Target, a MazG-like family protein from Bacillota: MKELNEKIIKWAKDRDLDTKGTVEGQSIKTAEEISELIKGISKENLEMIKDSIGDIYVTLVIGNMLSKNIELNGIYEEVLKWQLKFVEEIKKENNKKTIINTLARNIQDVLRDNYNNISGLKYFLGNLIGISIIYNLEFKECVESAYNEIANRKGKTIDGQFIKEEDL

Starting design, a 79-residue minibinder: MIPIDELARRLVEVLRRIKAKGRGSYLFLFHPFMLLDKYEEIKETTDPEERERLEAEFIEDAEYFLEIAEDFLARAARR

The predicted pose of the binder on its target:
């Protein structure tokens, strides 16, 4: 995951997110991507779920870059190791309402924590990786797909957020 | 500082209450399993400096999760 994190950070810096982005703006972007994951789960749209998981993680990498306080790859590796230990337990449940309720609370957590809470990042990443396991998705592949999609995306950083050219 | 034994008891209670409500989401239950496994690792750790680091980490992680889980359960009880 370290190489993907470095690529995402380079992408963000090339678009001035490191100097013009804000933790406040990025936390709103993370909240938006969580809402897209909720939509994908509600619709049972696996492609939308995969895209949303990847996009959420990309926003976490950028948020961590802006906060400068937390080693995100180490947190990811710890959480993944734990998730792999409990794969069978995680796969037993596919209750849409409970998963969506958990994600709704994660929106509040992200807006409150602003990428500055190690325990909060462990909790949130644990939920994301857990959801990928429930839907039989490889979490790293979701992130790779999201990075490949944004790799050549053009736009501007306005009011603390990256705005793609088509939305200008 | 809350002793790690008390936090472990609160985690077990959270597990019991979530299961009693019949919600069945192992995504949410995964976190107390993870934390209880960390608790057991601490009890088996003999190096005093390593044990102290693991305890500090466990306390922060458990308090974070318990605040969320206990609030969730309190809201569910107010029907």
């Amino acid at each position: 995951m370290k190489e993907l994190n470095e690529k995402i950070i380079k992408w963000a810096k090339d678009r001035d997110l490191d100097t013009k982005g804000t933790v406040e703006g990025q936390s709103i972007k993370t909240a938006e991507e969580i809402s897209e994951l909720i939509k994908g789960i509600s619709k049972e749209n696996l492609e939308m779920i995969k895209d949303s998981i990847g996009d959420i993680y990309v926003t976490l990498v950028i948020g961590n870059m802006l906060s400068k306080n937390i080693e995100l790859n180490g947190i990811y590796e710890e959480v993944l190791k734990w998730q792999l230990k409990f794969v069978e337990e995680i796969k037993k449940e596919n209750n849409k309402k409970t998963i969506i309720n958990t994600l709704a609370r994660n929106i509040q957590d992200v807006l409150r924590d602003n990428y500055n809470n190690i325990s909060g990042l462990k909790y949130f990443l644990g939920n994301l990786i857990g959801i990928s396991i429930i839907y039989n998705l490889e979490f790293k592949e979701c992130v790779e797909s999201a990075y490949n999609e944004i790799a050549n995306r053009k736009g501007k950083t306005i009011d603390g957020q990256f705005i793609k050219e088509e939305d200008l | 500082m809350i002793p790690i034994d008390e936090l472990a008891r609160r985690l077990v209670e959270v597990l019991r209450r979530i299961k009693a409500k019949g919600r069945g989401s192992y995504l949410f239950l995964f976190h107390p399993f993870m934390l209880l496994d960390k608790y057991e690792e601490i009890k088996e750790t003999t190096d005093p400096e390593e044990r102290e680091r693991l305890e500090a980490e466990f306390i922060e992680d458990a308090e974070y999760f318990l605040e969320i889980a206990e609030d969730f359960l309190a809201r569910a009880a107010r029907r």

The site is a largely helical surface on which the target's W82, F86, Y123 and I131 lie among charged residues such as E78, R105 and K122. The binder meets it mainly through its second helix, including positions 26 to 38, and its third, including positions 57 to 75. All structures and binding changes described here are computed predictions, not experimental observations.

In the first round, Y26→K with I68→V is predicted to strengthen binding. On the second helix, Y26 rests against the target's E89, whereas lysine also reaches K92 and E93, with a backbone hydrogen bond to E93. A positive side chain plausibly suits these glutamates. The smaller V68 keeps isoleucine's contacts with the target's R105 and Y123, and binder E67 gains a salt bridge to R112. Both replacements are carried forward, their separate contributions unknown.

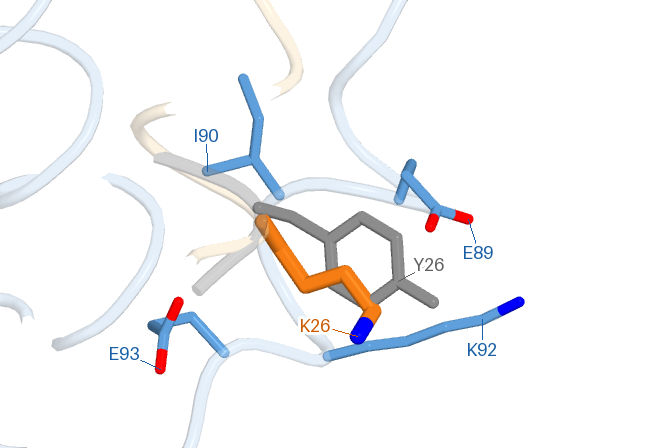
Y26→K beside target E89, I90, K92 and E93, with the old side chain gray, the new one orange and target residues blue. Each close-up shows one of several predicted models, with close polar atoms joined by dashes; the text counts only contacts that most of the models share.

Next, F65→L with V68→F is expected to impair binding severely. Both third-helix positions still touch the target's Y123, and F68 also retains R105. The contacts do not explain the loss, and the pair is set aside.

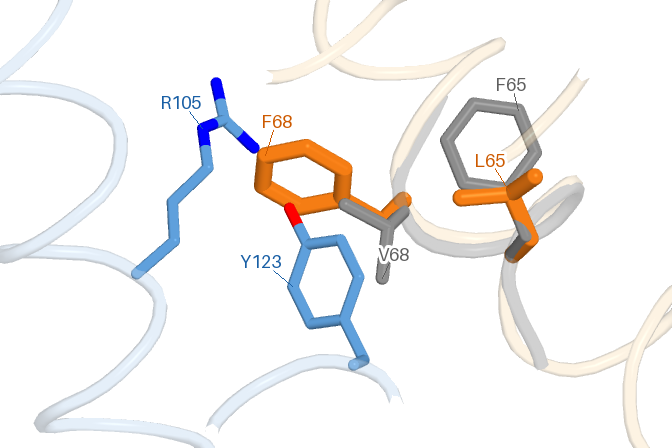
V68→F and F65→L with target R105 and Y123.

Against the best design so far, K38→Y with Y64→K loses on predicted binding. Y38 trades a salt bridge to the target's E78 for hydrogen bonds to E78 and K122. K64 forms salt bridges with the target's D109 and D113, but sits near the positive R112 and gives up tyrosine's packing against N117, G120 and Y123. The new charge pairs may be poor compensation for that ring.

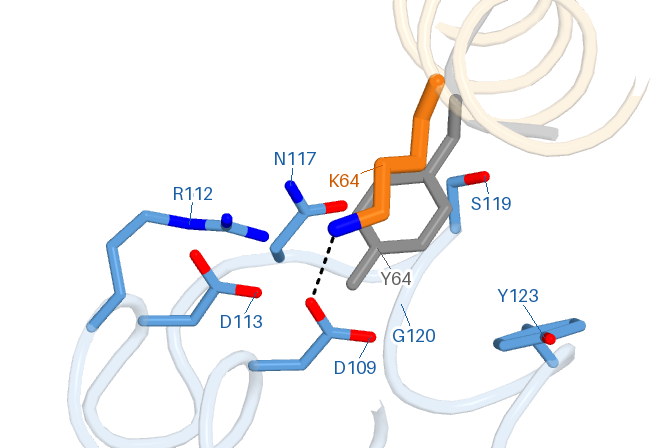
Y64→K with target D109, R112, D113 and Y123.

The fourth round pairs L27→Y with Y64→N, which is expected to impair binding greatly. The complex cannot be modelled with confidence, so the new contacts are unknown. The original L27 lies against the target's T102, N127, G130, I131 and I134, a largely nonpolar patch where tyrosine may be too bulky, while asparagine has little of the surface that Y64 offers.

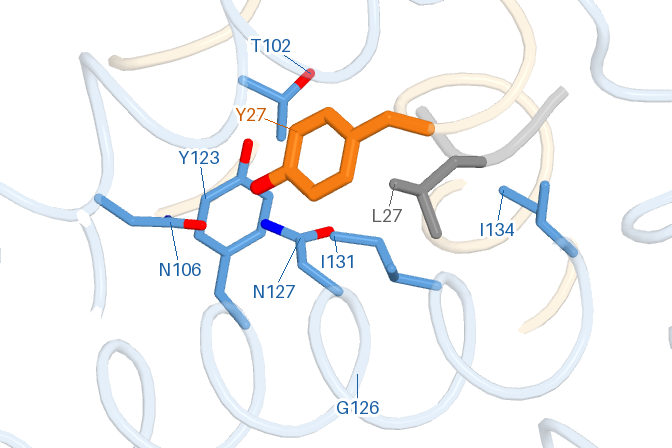
L27→Y, laid onto the earlier design's pose, near target T102, N127, I131 and I134.

The binder with L27→S and E67→Q is predicted to fall far short of the best design so far. Serine only grazes the target's N127 and G130, losing leucine's contact with both isoleucines. Neutral Q67 loses the salt bridge to the target's R112 and finds no stable partner. Either change could be costly.

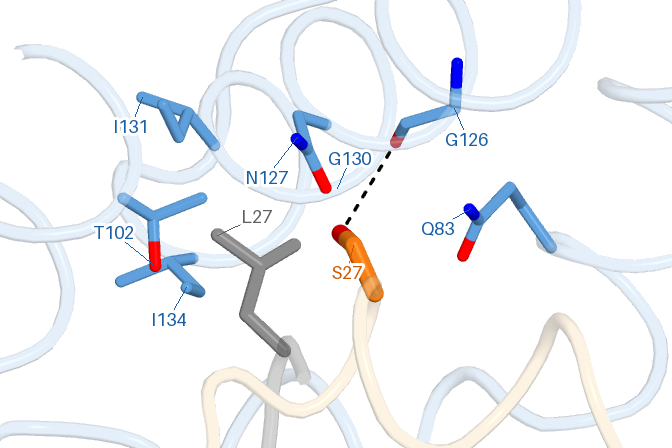
L27→S with target N127, G130, I131 and I134.

For L27→D with V68→M, the computed verdict is a large loss. M68 keeps valine's partners, but D27 exchanges leucine's packing for a hydrogen bond to the target's T102, and the binder shifts on the site. A carboxylate is probably ill suited to this patch, where it must shed water without a compensating charge.

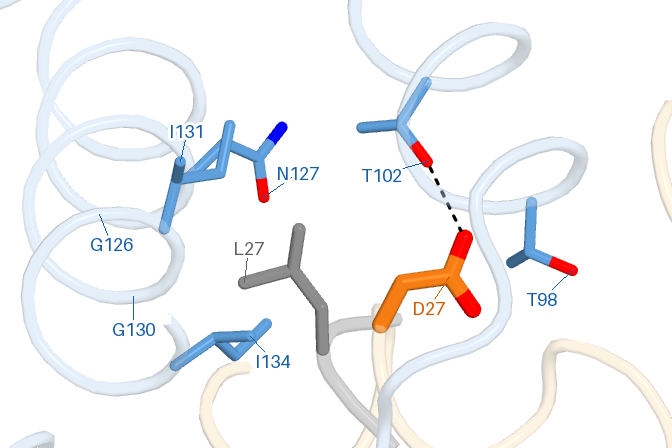
L27→D with target T102, N127, I131 and I134.

In the seventh round, L27→N with H31→I is predicted to weaken binding. N27 hydrogen-bonds to the target's N127 and touches G130, but leaves the isoleucines. One turn along the helix, I31 keeps histidine's contact with the target's Y123 and loses its hydrogen bond to N127. The new polar contact apparently does not repay these losses.

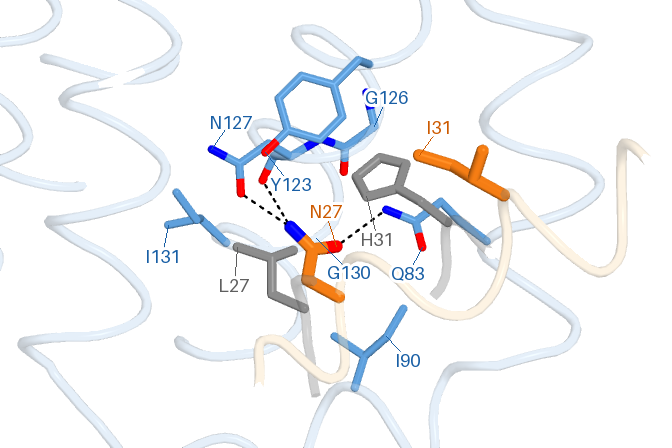
L27→N and H31→I with target Y123, N127, G130 and I131.

Combining F30→S with K38→N makes little difference to modelled binding. F30 lies against the target's W82, Q83, F86 and I90, whereas serine retains I90 and hydrogen-bonds to Q83. N38 loses the salt bridge to the target's E78, but hydrogen-bonds to W82 and removes a positive charge from beside K122. Gains and losses may cancel, and neither replacement is kept.

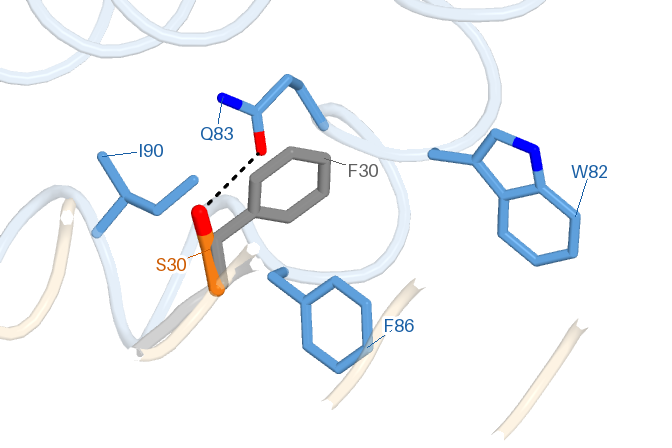
F30→S with target W82, Q83, F86 and I90.

Compared with the best design so far, the binder with L27→T and M34→S is predicted to bind less well. S34 still touches the target's W82, as methionine does, but T27 makes only glancing contact with N127 and G130. Threonine, though branched, seems too short and polar to stand in for leucine.

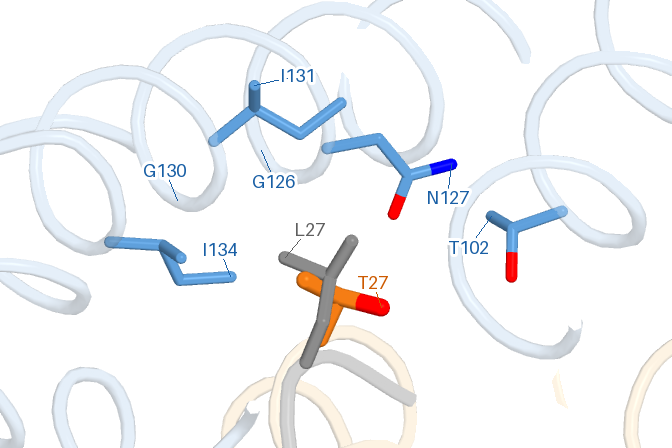
L27→T with target N127, G130, I131 and I134.

The tenth round brings D61→T and Y64→L, which are expected to impair binding sharply. No reliable bound arrangement emerges. In the best design so far, D61 hydrogen-bonds to the target's S119 and pairs with K122, while Y64 combines ring packing with hydrogen bonds to R112 and D113. Threonine lacks the charge, and leucine lacks both ring and hydroxyl.

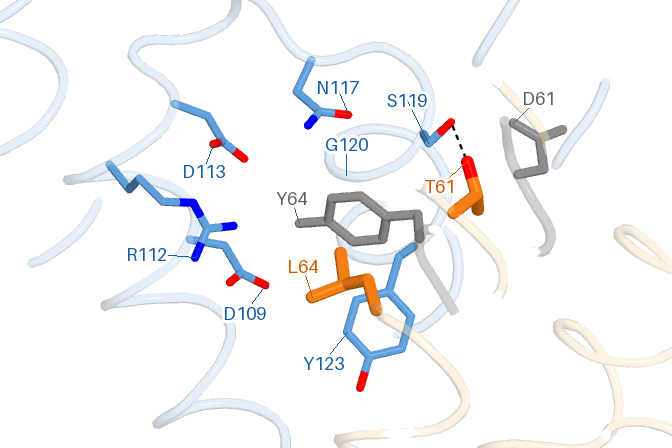
Y64→L and D61→T with target R112, D113, S119 and Y123.

The binder with K38→D and F65→W is predicted to underperform the best design so far. Aspartate turns the salt bridge with the target's E78 into a meeting of negative charges, and the larger W65 loses phenylalanine's contact with Y123. Repulsion and poor fit may both contribute.

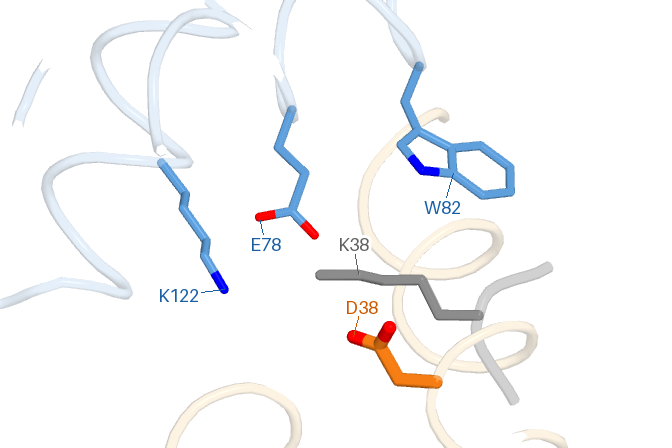
K38→D with target E78, W82 and K122.

For F33→H with Y64→S, the modelled result is a large loss, with the binder's placement too uncertain to read contacts from. Histidine is a more polar ring than F33, which rests on the target's F86, and serine keeps a hydroxyl without tyrosine's reach or surface. The setbacks accompanying lysine, asparagine, leucine and serine at position 64 suggest that tyrosine matters, although none is tested alone.

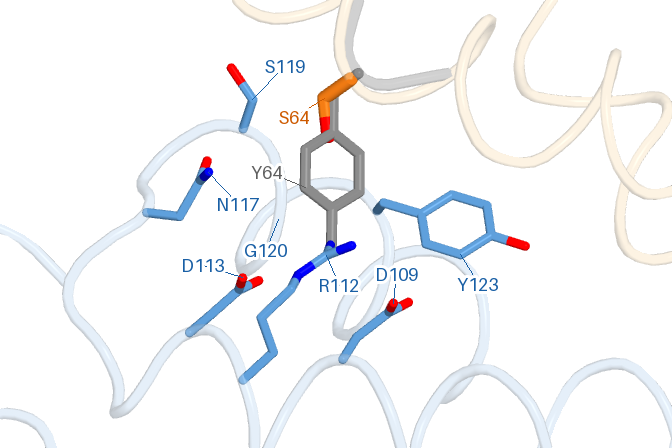
Y64→S, laid onto the earlier design's pose, near target R112, D113, S119 and Y123.

In the thirteenth round, H31→F with E60→K is predicted to strengthen binding. F31 gives up histidine's hydrogen bond to the target's N127 but packs against K122 as well as Y123. K60 loses a backbone hydrogen bond to the target's S119 and only brushes that residue. Binder F28 and L29 also gain contacts, with Y123 and F86 respectively. Broader nonpolar packing may outweigh the lost hydrogen bonds, and both replacements are carried forward.

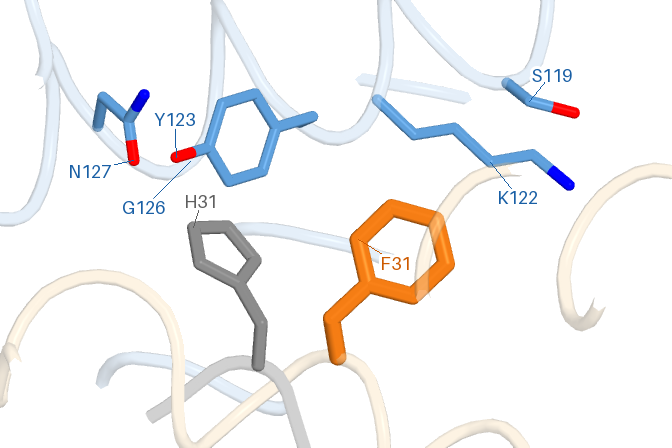
H31→F with target K122, Y123 and N127.

Adding E67→D and R75→W is expected to improve binding. E67 now pairs with the target's R105, and the shorter aspartate preserves that salt bridge. Near the end of the third helix, R75 hardly reaches the target's N101, whereas tryptophan lies against K97, T98 and N101. Its broad ring appears to extend the interface, although the pair is judged together. Both join the best design so far.

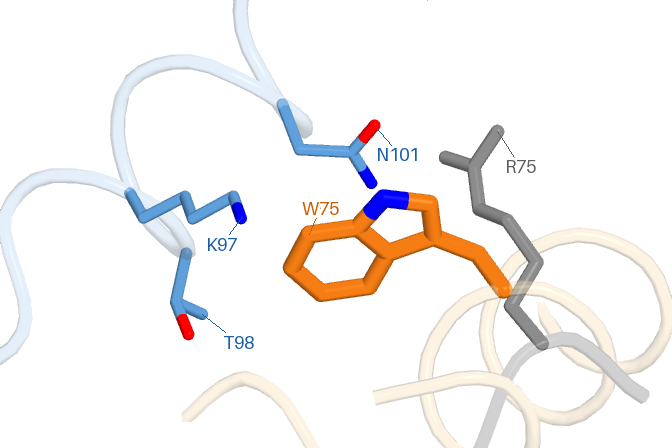
R75→W with target K97, T98 and N101.

Against this updated design, G24→T with F30→T loses on computed binding. In the loop before the second helix, T24 loses glycine's faint contact with the target's E93. T30 hydrogen-bonds to the target's Q83 and touches F86 and I90, but surrenders V79, W82 and G126, while binder L27 loses I99 and I134. Since serine at position 30 is tolerated in an earlier pairing, the missing ring need not be the cause; restricting a flexible glycine could also matter.

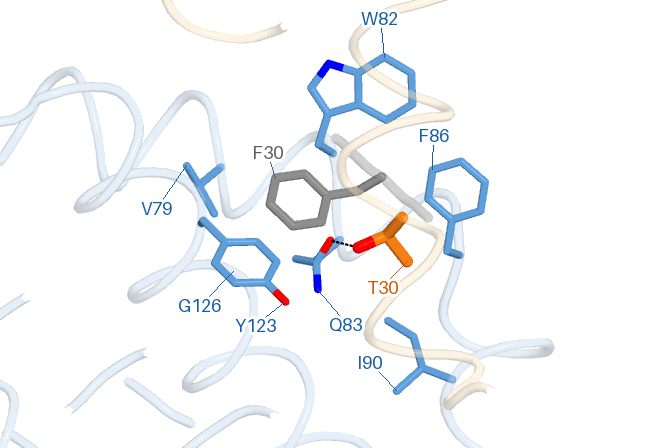
F30→T with target V79, W82, Q83, F86 and I90.

The sixteenth round combines K38→N with V68→T, which is expected to impair binding. N38 loses the salt bridge to the target's E78, this time without a hydrogen bond to W82. T68 keeps valine's contact with the target's Y123 and adds a hydrogen bond to R105. A hydroxyl may be costly to bury here, but the earlier tie involving N38 comes from a different background and cannot settle which replacement is responsible.

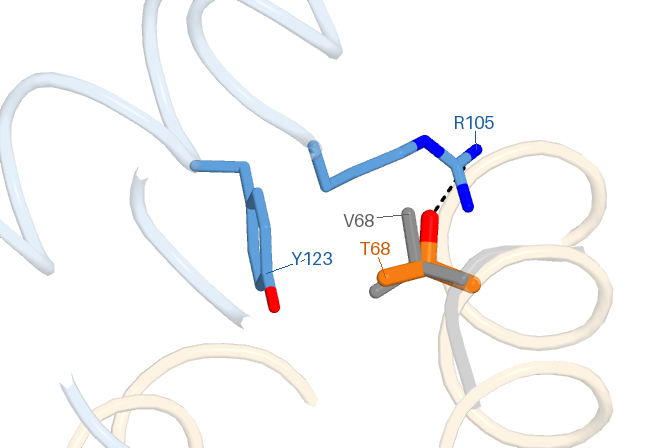
V68→T with target R105 and Y123.

The binder with K38→R and R79→E is predicted roughly to match the best design so far. Arginine preserves lysine's salt bridge to the target's E78. At the binder's C-terminus, E79 exchanges a hydrogen bond to the target's T98 for a salt bridge to K97. These polar contacts seem comparable in value, and neither replacement is kept.

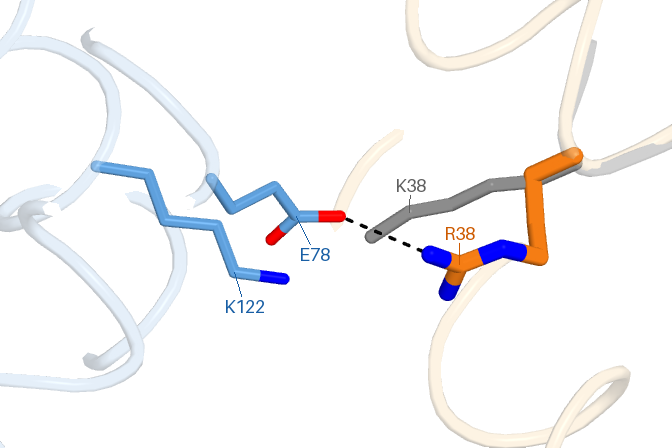
K38→R with target E78 and K122.

The best design overall comes from the fourteenth round and carries Y26→K, H31→F, E60→K, E67→D, I68→V and R75→W. Its complex is modelled with confidence, and its predicted binding is far better than that of the starting design.

Final design: MIPIDELARRLVEVLRRIKAKGRGSKLFLFFPFMLLDKYEEIKETTDPEERERLEAEFIKDAEYFLDVAEDFLAWAARR

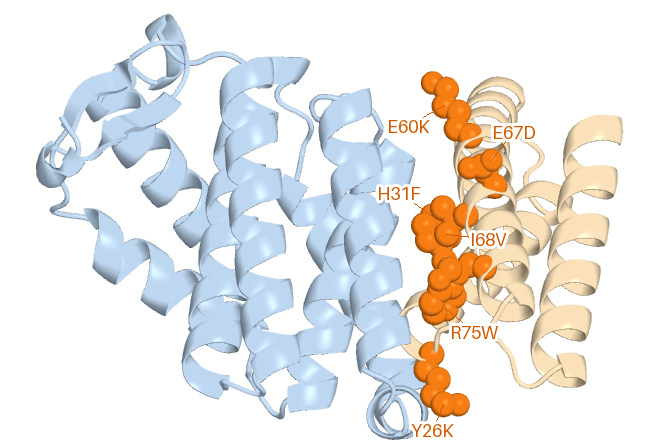
The final complex, with the target pale blue, the binder pale orange and side chains that differ from the start as orange spheres.

Because every round changes a pair of residues, the preferences of single positions remain inferences. The predictions favor a binder with leucine at 27, against the target's G130, I131 and I134, and tyrosine at 64, across S119, G120 and Y123. They also favor phenylalanine at 31 and a modest nonpolar side chain at 68, both beside the target's Y123, and tryptophan at 75 to cover K97, T98 and N101. Binder F30, F33 and M34 line the target's W82, although position 30 shows some tolerance.

Around this packing, the favored design matches charges: binder K26 faces the target's E89, lysine or arginine at 38 faces E78, E57 and D61 face K122, and D67 and D71 face R105. The predictions argue against polar or oversized side chains at 27, removal of Y64, a negative charge at 38, and the tested changes to F65 or enlargements of V68. On this target, a new hydrogen bond or salt bridge is seldom predicted to repay the loss of well-placed nonpolar contact.